User: What is the target?

Model: It is a response regulator from an Ignavibacteria bacterium, possibly just one domain. The site spans a loop around its L58 to N63 and a stretch around Y90 to A100. Structures and binding changes here are computed, not measured in a lab.

User: Here is the target: MKRKKILLVEDEKAIQILIVYNLKKFGLEVELKENAESALEYLNHQTDYPDLIISDVLLPGMNGVNFCKVLKNTSEISEIPFILLSSVDYDFYRDGAASAGADLFMTKPFRIKDFLNAINELGIN

And the starting binder, a nanobody, numbered sequentially like the target: EVQLVESGGGLVQPGGSLRLSCAASGRIFNINDMGWYRQAPGKGRELVAGILVGIDFSGYADSVKGRFTISRDNAKNTLYLQMNSLRPEDTAVYYCAFRVSYYDGGRPGYDLYWGQGTLVTVSS

Structure prediction before any mutation:
């Protein structure tokens, strides 16, 4: 049986370790990128797209909200669920994420249970 | 090094208008967002209006929607806030802020730059 695959875009090492550990423990394959540009390059060379994209809002270079909008305007990729993670919980960022087409916006810090439940609700086992 | 300088504050009667400007000098790379914040005496600093760079999105605090308009001039690296229908509760020091990202020795970094503030007083 083919494992579900997550593309994770996160530049902070401690958060990378936490998320990757829990996703793998949950039975998921994880592809980690540290910026949106390398994630875009990865996606452009795939014939087997990830089942879920998780990105931080604050990234070096292209921010995660802009990254989300780019992917949601790309027909082959637009249907892939996209979660944005943010250390800033202003209505402005939440509204911007929705405008870009994000499927979920979560603030950091988050409980691992809530994070995994959100993934389950998007249909990713 | 980036410096932000606000101007355009002052004393205005209720119902009046002011236009704030924030001029950026120095080298600015990879702007994530920019915005106007305000701080009334004894209050915390709050976001008034912001622009998310790259997605053509501007957002406003509920208290200023329909009265304030944020805009920018990319060629001049200048951020504006047009404030109409001013009320006494809009009295505050207004700050502009730019959030930038960068690489330092291959390591990503994020800085939030602030101006010195410009006082807006709305009083009869």
């Amino acid at each position: 049986m083919k494992r579900k695959k997550i593309l994770l875009v996160e530049d902070e090492k401690a958060i990378q370790i936490l998320i990757v550990y829990n996703l793998k423990k949950f039975g998921l394959e994880v592809e980690l990128k540290e910026n949106a540009e390398s994630a875009l390059e990865y996606l452009n060379h795939q014939t087997d797209y990830p089942d879920l994209i998780i990105s931080d809002v604050l990234l070096p270079g292209m921010n995660g909200v802009n990254f989300c909008k780019v992917l949601k305007n790309t027909s082959e990729i637009s249907e892939i669920p996209f979660i944005l993670l943010s250390s800033v919980d202003y209505d402005f960022y939440r509204d911007g994420a929705a405008s870009a087409g994000a499927d979920l916006f979560m603030t950091k810090p988050f409980r691992i249970k809530d994070f995994l439940n959100a993934i389950n609700e998007l249909g990713i086992n | 090094e980036v410096q932000l300088v606000e101007s355009g504050g002052g004393l205005v009667q209720p119902g009046g208008s002011l236009r704030l400007s924030c001029a950026a000098s120095g080298r600015i790379f990879n702007i994530n967002d920019m915005g106007w914040y305000r701080q009334a005496p004894g209050k915390g600093r709050e976001l008034v209006a912001g622009i998310l760079v790259g997605i053509d999105f501007s957002g406003y605090a509920d208290s200023v929607k329909g009265r304030f308009t944020i805009s920018r001039d990319n060629a001049k690296n200048t951020l504006y806030l047009q404030m109409n229908s001013l009320r006494p509760e809009d009295t505050a020091v207004y700050y502009c802020a730019f959030r930038v990202s960068y690489y330092d020795g291959g390591r990503p970094g994020y800085d939030l730059y602030w101006g010195q503030g410009t006082l807006v007083t709305v009083s009869s």

The first candidate combines D33L, G54N, S101T and Y110M. Binder D33 hydrogen-bonds to target Y93, G54 grazes N66, S101 bonds to G61's backbone, and Y110 touches D11, L58 and L59. How does its affinity compare with the starting design, our incumbent?

Model: It is predicted to fall far short, with no reliable pose. Several hydrogen-bonding side chains change together, so no single mutation can be blamed.

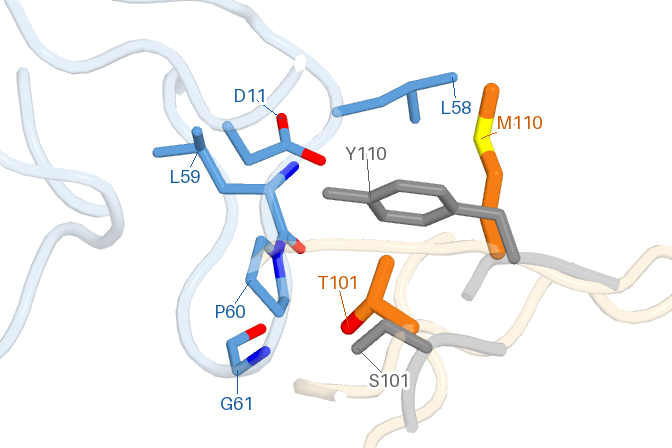
Y110M and S101T overlaid on the earlier pose near target D11 and L58 to G61, with old side chains gray, new ones orange and target residues blue. Each close-up shows one of several predicted models, with close polar atoms joined by dashes; a bond that most other predictions lack is treated as absent in the text.

User: Binder G50 and G59 graze target F92. Does combining G50R, G54D, G59N and Y110R reduce affinity?

Model: Yes, sharply in the prediction, and no convincing complex forms. Larger polar side chains may crowd the hydrophobic F92, though none is tested alone.

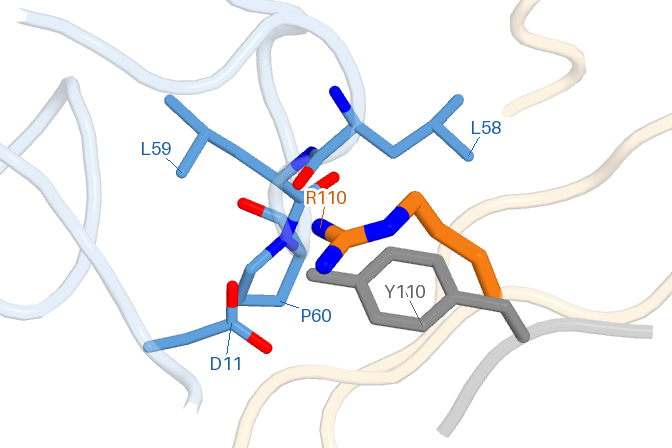
Y110R overlaid on the earlier pose near target D11, L58, L59 and P60.

User: With only D33G, replacing the CDR1 partner of target Y93, does the binder hold on differently?

Model: Yes, it is predicted to lose much of its hold, leaving no dependable pose. Glycine cannot make that side-chain hydrogen bond, and its flexibility may also loosen CDR1.

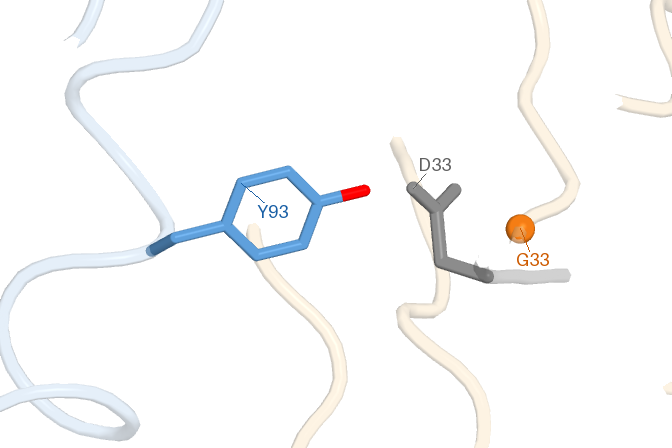
D33G beside target Y93.

User: In CDR2, I51 brushes target F92, while L52 rests against F92 and Y93. Predict the effect of I51L with L52R.

Model: Complex formation is predicted to be strongly disfavoured, with no settled pose. Burying arginine's charge against that aromatic patch is a plausible cause, although I51L may contribute.

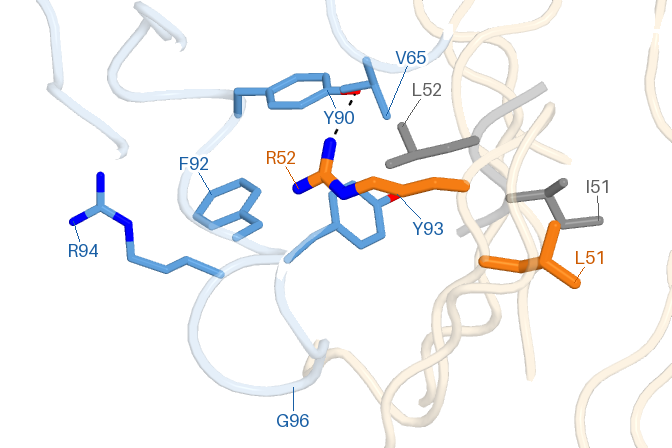
L52R and I51L near target V65, F92, Y93 and G96.

User: Binder F57 lies against target F92, D95, G96 and S99. How does F57V compare with the incumbent?

Model: Their predicted affinities match closely. Valine reaches only D95 and G96, but binder D33 now packs against target F92 and Y93, perhaps compensating. The incumbent stays.

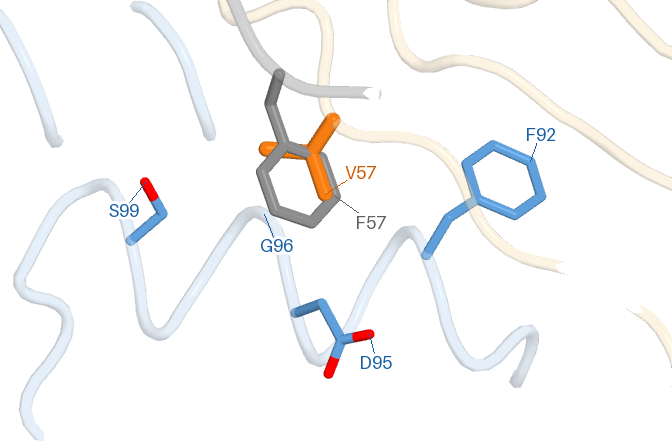
F57V beside target F92, D95, G96 and S99.

User: Does F57H, at the same spot, reduce affinity?

Model: No, predicted affinity barely moves, so the incumbent stays. Histidine keeps the contacts with target F92, D95 and G96, and binder Y37 gains a hydrogen bond to target Y90. Position 57 seems tolerant of smaller or more polar side chains.

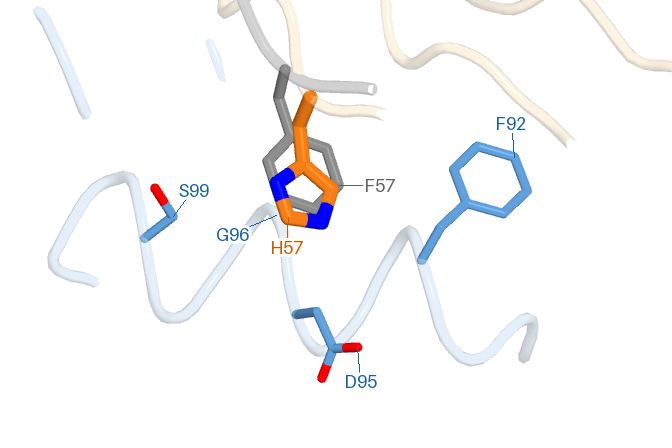
F57H beside target F92, D95, G96 and S99.

User: Binder I51 and G59 both touch target F92 only lightly. Do I51P and G59L change the hold?

Model: Yes, the predicted hold is far weaker, with no trustworthy pose. Proline could distort the strand entering CDR2, or leucine could lack room.

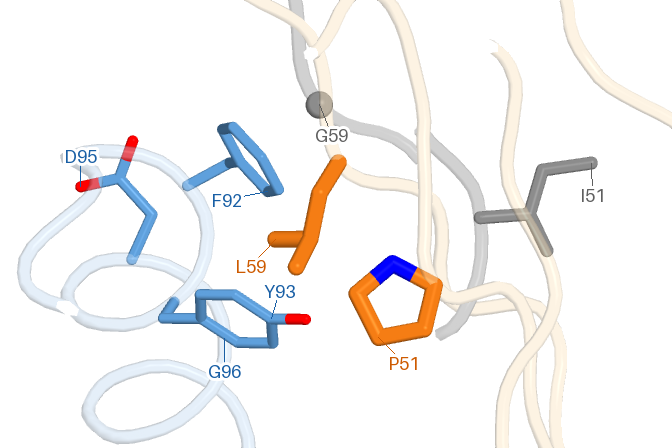
G59L and I51P near target F92, Y93, D95 and G96.

User: Predict the effect of G50E, L52T, G59R and Y110W. The first three positions face target F92, and the fourth meets D11, L58 and L59.

Model: Binding is predicted to be heavily disfavoured, and the pose is unresolved. Adding charges around F92 while shrinking the hydrophobic residue at 52 probably suits that patch poorly, but the causes cannot be separated.

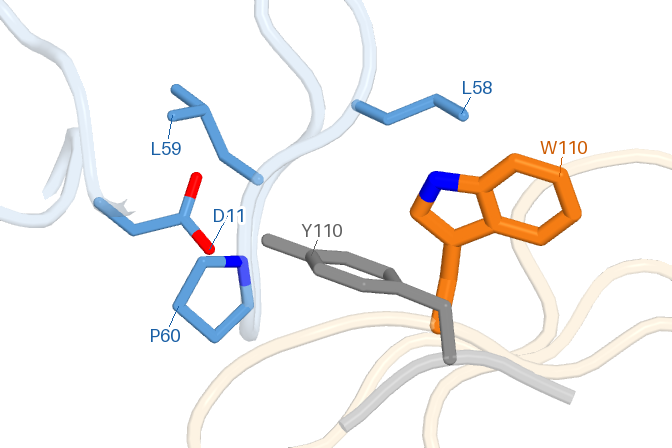
Y110W overlaid on the earlier pose near target D11, L58, L59 and P60.

User: How does L52F, at the leucine touching target F92 and Y93, compare with the incumbent?

Model: It is predicted to outperform it by a wide margin and becomes the incumbent. Phenylalanine keeps both aromatic partners and also reaches target N63, V65 and G96, probably filling space that leucine leaves open. The pose shifts: binder N32 gains hydrogen bonds to the backbone of target G61 and N63, while binder D33 loses its bond to target Y93.

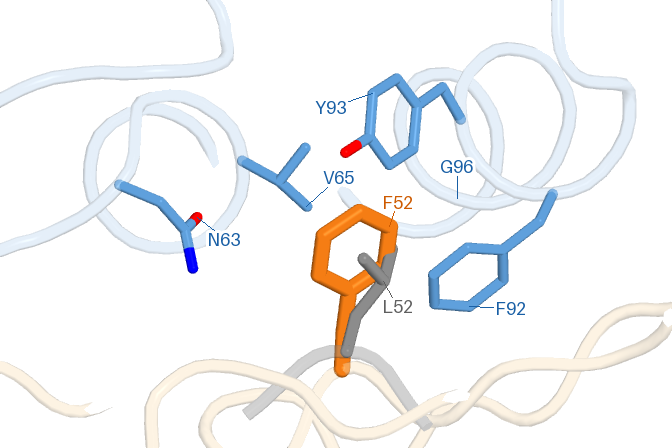
L52F among target N63, V65, F92, Y93 and G96.

User: Binder N32 now bonds to target G61 and N63, R99 leans on target L58, and D33 and S58 have no steady partners. Do N32D, D33P, S58T and R99K together reduce affinity?

Model: No, they raise predicted affinity, and all are carried forward. D32 keeps hydrogen bonds to target N63, P33 packs against L58 and F92, and K99 bonds to the backbone of L59 and G61. Binder T58 stays out of contact. Proline may stiffen CDR1 while lysine engages the loop's carbonyls, but credit belongs to the set.

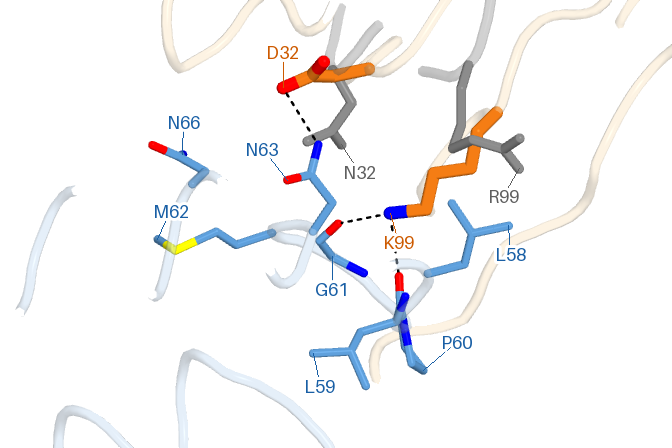
N32D and R99K beside target L58 to N63 and N66.

User: Binder G50 skims target F92, and F52 nestles among V57, V65, F92, Y93 and G96. Do G50Y and F52L change the hold?

Model: Yes, it is predicted to weaken greatly, with no credible pose. Leucine presumably gives up the ring's extra packing. Since it supports a pose in the starting design, crowding by tyrosine at 50 is also suspect.

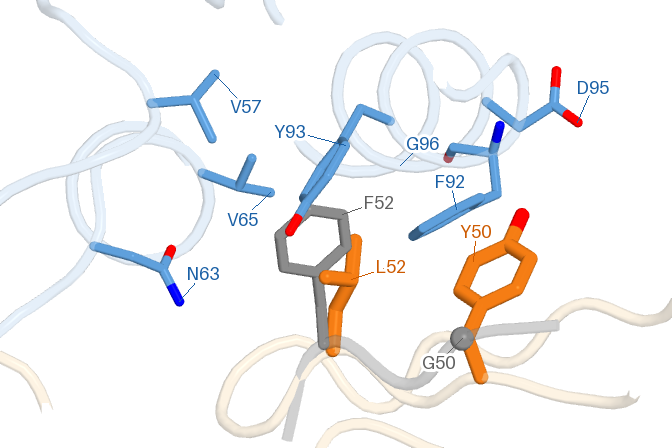
F52L and G50Y near target V57, V65, F92, Y93 and G96.

User: In CDR3, S101 bonds to target G61's backbone, and Y110 covers L58, L59 and P60. Predict the effect of S101I with Y110A.

Model: Complex formation is predicted to be essentially unaffected, so the incumbent stays. Isoleucine packs against G61, and alanine still touches L59 and P60. Neither the serine hydroxyl nor the tyrosine ring appears essential here, though the mutations might offset each other.

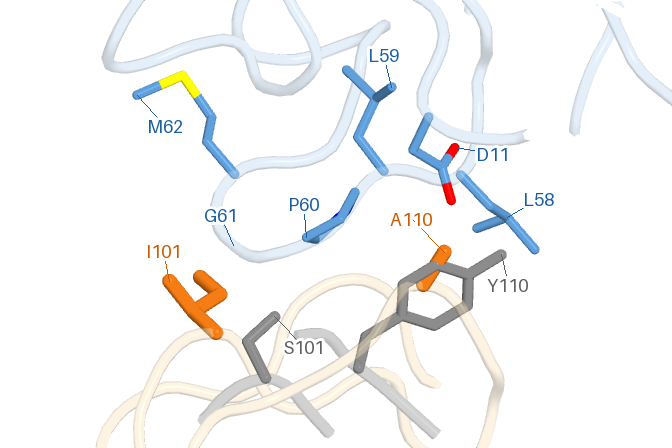
Y110A and S101I near target D11 and L58 to M62.

User: Binder F29 has no steady contact, and G54 grazes target N66. How does F29D with G54S compare?

Model: It beats the incumbent in predicted affinity, and both mutations are kept. Serine packs against N66, and binder Y103 gains a hydrogen bond to target E37. The small side chain may improve the fit, but D29 still has no steady partner, and contacts do not explain any share it has.

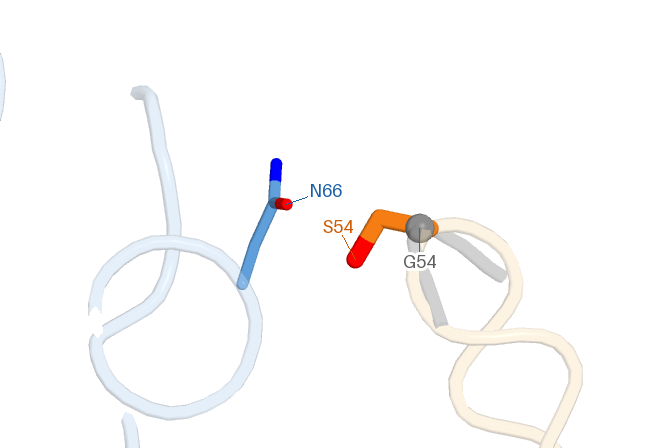
G54S beside target N66.

User: Binder S54 sits against target N66, while I55 touches V65, N66 and K69 and bonds to K69 through its backbone. Do S54T and I55F reduce affinity?

Model: Yes, predicted affinity drops, and the incumbent stays. Threonine hydrogen-bonds to N66 and phenylalanine reaches A100, but the backbone bond to K69 disappears, as do binder D32's bonds to target N63. The added bulk may nudge neighbouring loops out of place.

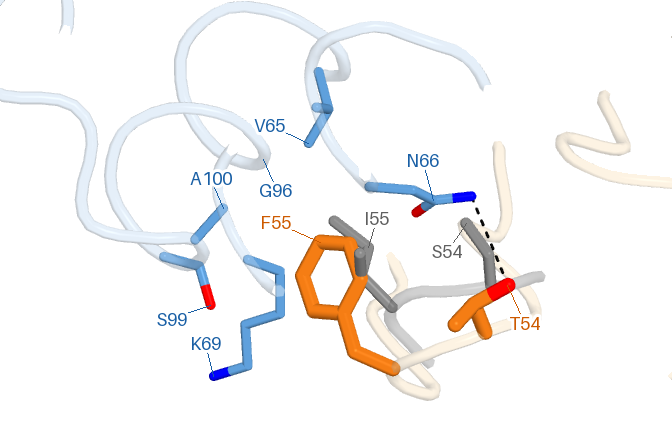
I55F and S54T near target V65, N66, K69 and A100.

User: Binder K99 packs against target L58 and hydrogen-bonds to N63 and the backbone of L59 and G61. Does K99M change the hold?

Model: Yes, the binder is predicted to hold less well. Methionine keeps the L58 packing but loses the hydrogen bonds, suggesting that lysine's charged tip matters beyond its hydrophobic stem.

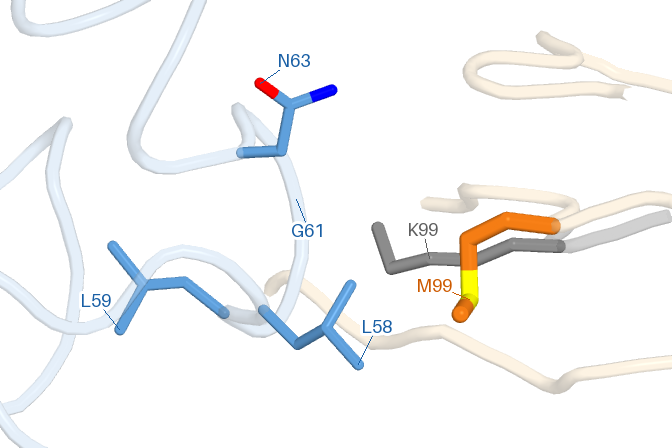
K99M beside target L58, L59, G61 and N63.

User: Which design comes out best?

Model: The one carrying F29D, N32D, D33P, L52F, G54S, S58T and R99K, predicted to bind far better than the start.

Its sequence is: EVQLVESGGGLVQPGGSLRLSCAASGRIDNIDPMGWYRQAPGKGRELVAGIFVSIDFTGYADSVKGRFTISRDNAKNTLYLQMNSLRPEDTAVYYCAFKVSYYDGGRPGYDLYWGQGTLVTVSS

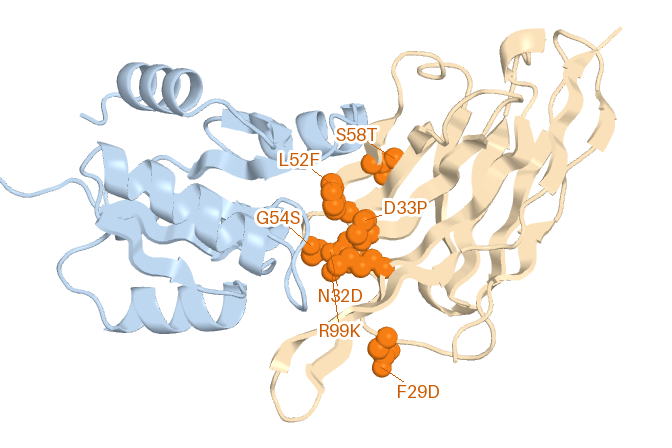
The final complex, with the target pale blue, the binder pale orange and side chains that differ from the start as orange spheres.

User: What does this target want from a binder?

Model: The predictions favor hydrophobic packing around target F92 and Y93, above all from phenylalanine at binder position 52, with framework Y37 and L47 against target Y90. On the target's L58 to N63 loop, they favor a hydrogen-bond donor such as lysine at binder 99. The best design adds aspartate at 32, proline at 33, and serine at 54 with isoleucine at 55 near target N66, though these are only varied in combinations. Binder position 57 looks tolerant, as do 101 and 110 when changed together.

The predictions argue against glycine at 33, methionine at 99, and enlarging 54 and 55 together. Every candidate that replaces glycine 50 or 59, or puts a polar residue at 52, fares far worse, always alongside other mutations. The safer choice is to keep those glycines and keep charge away from target F92.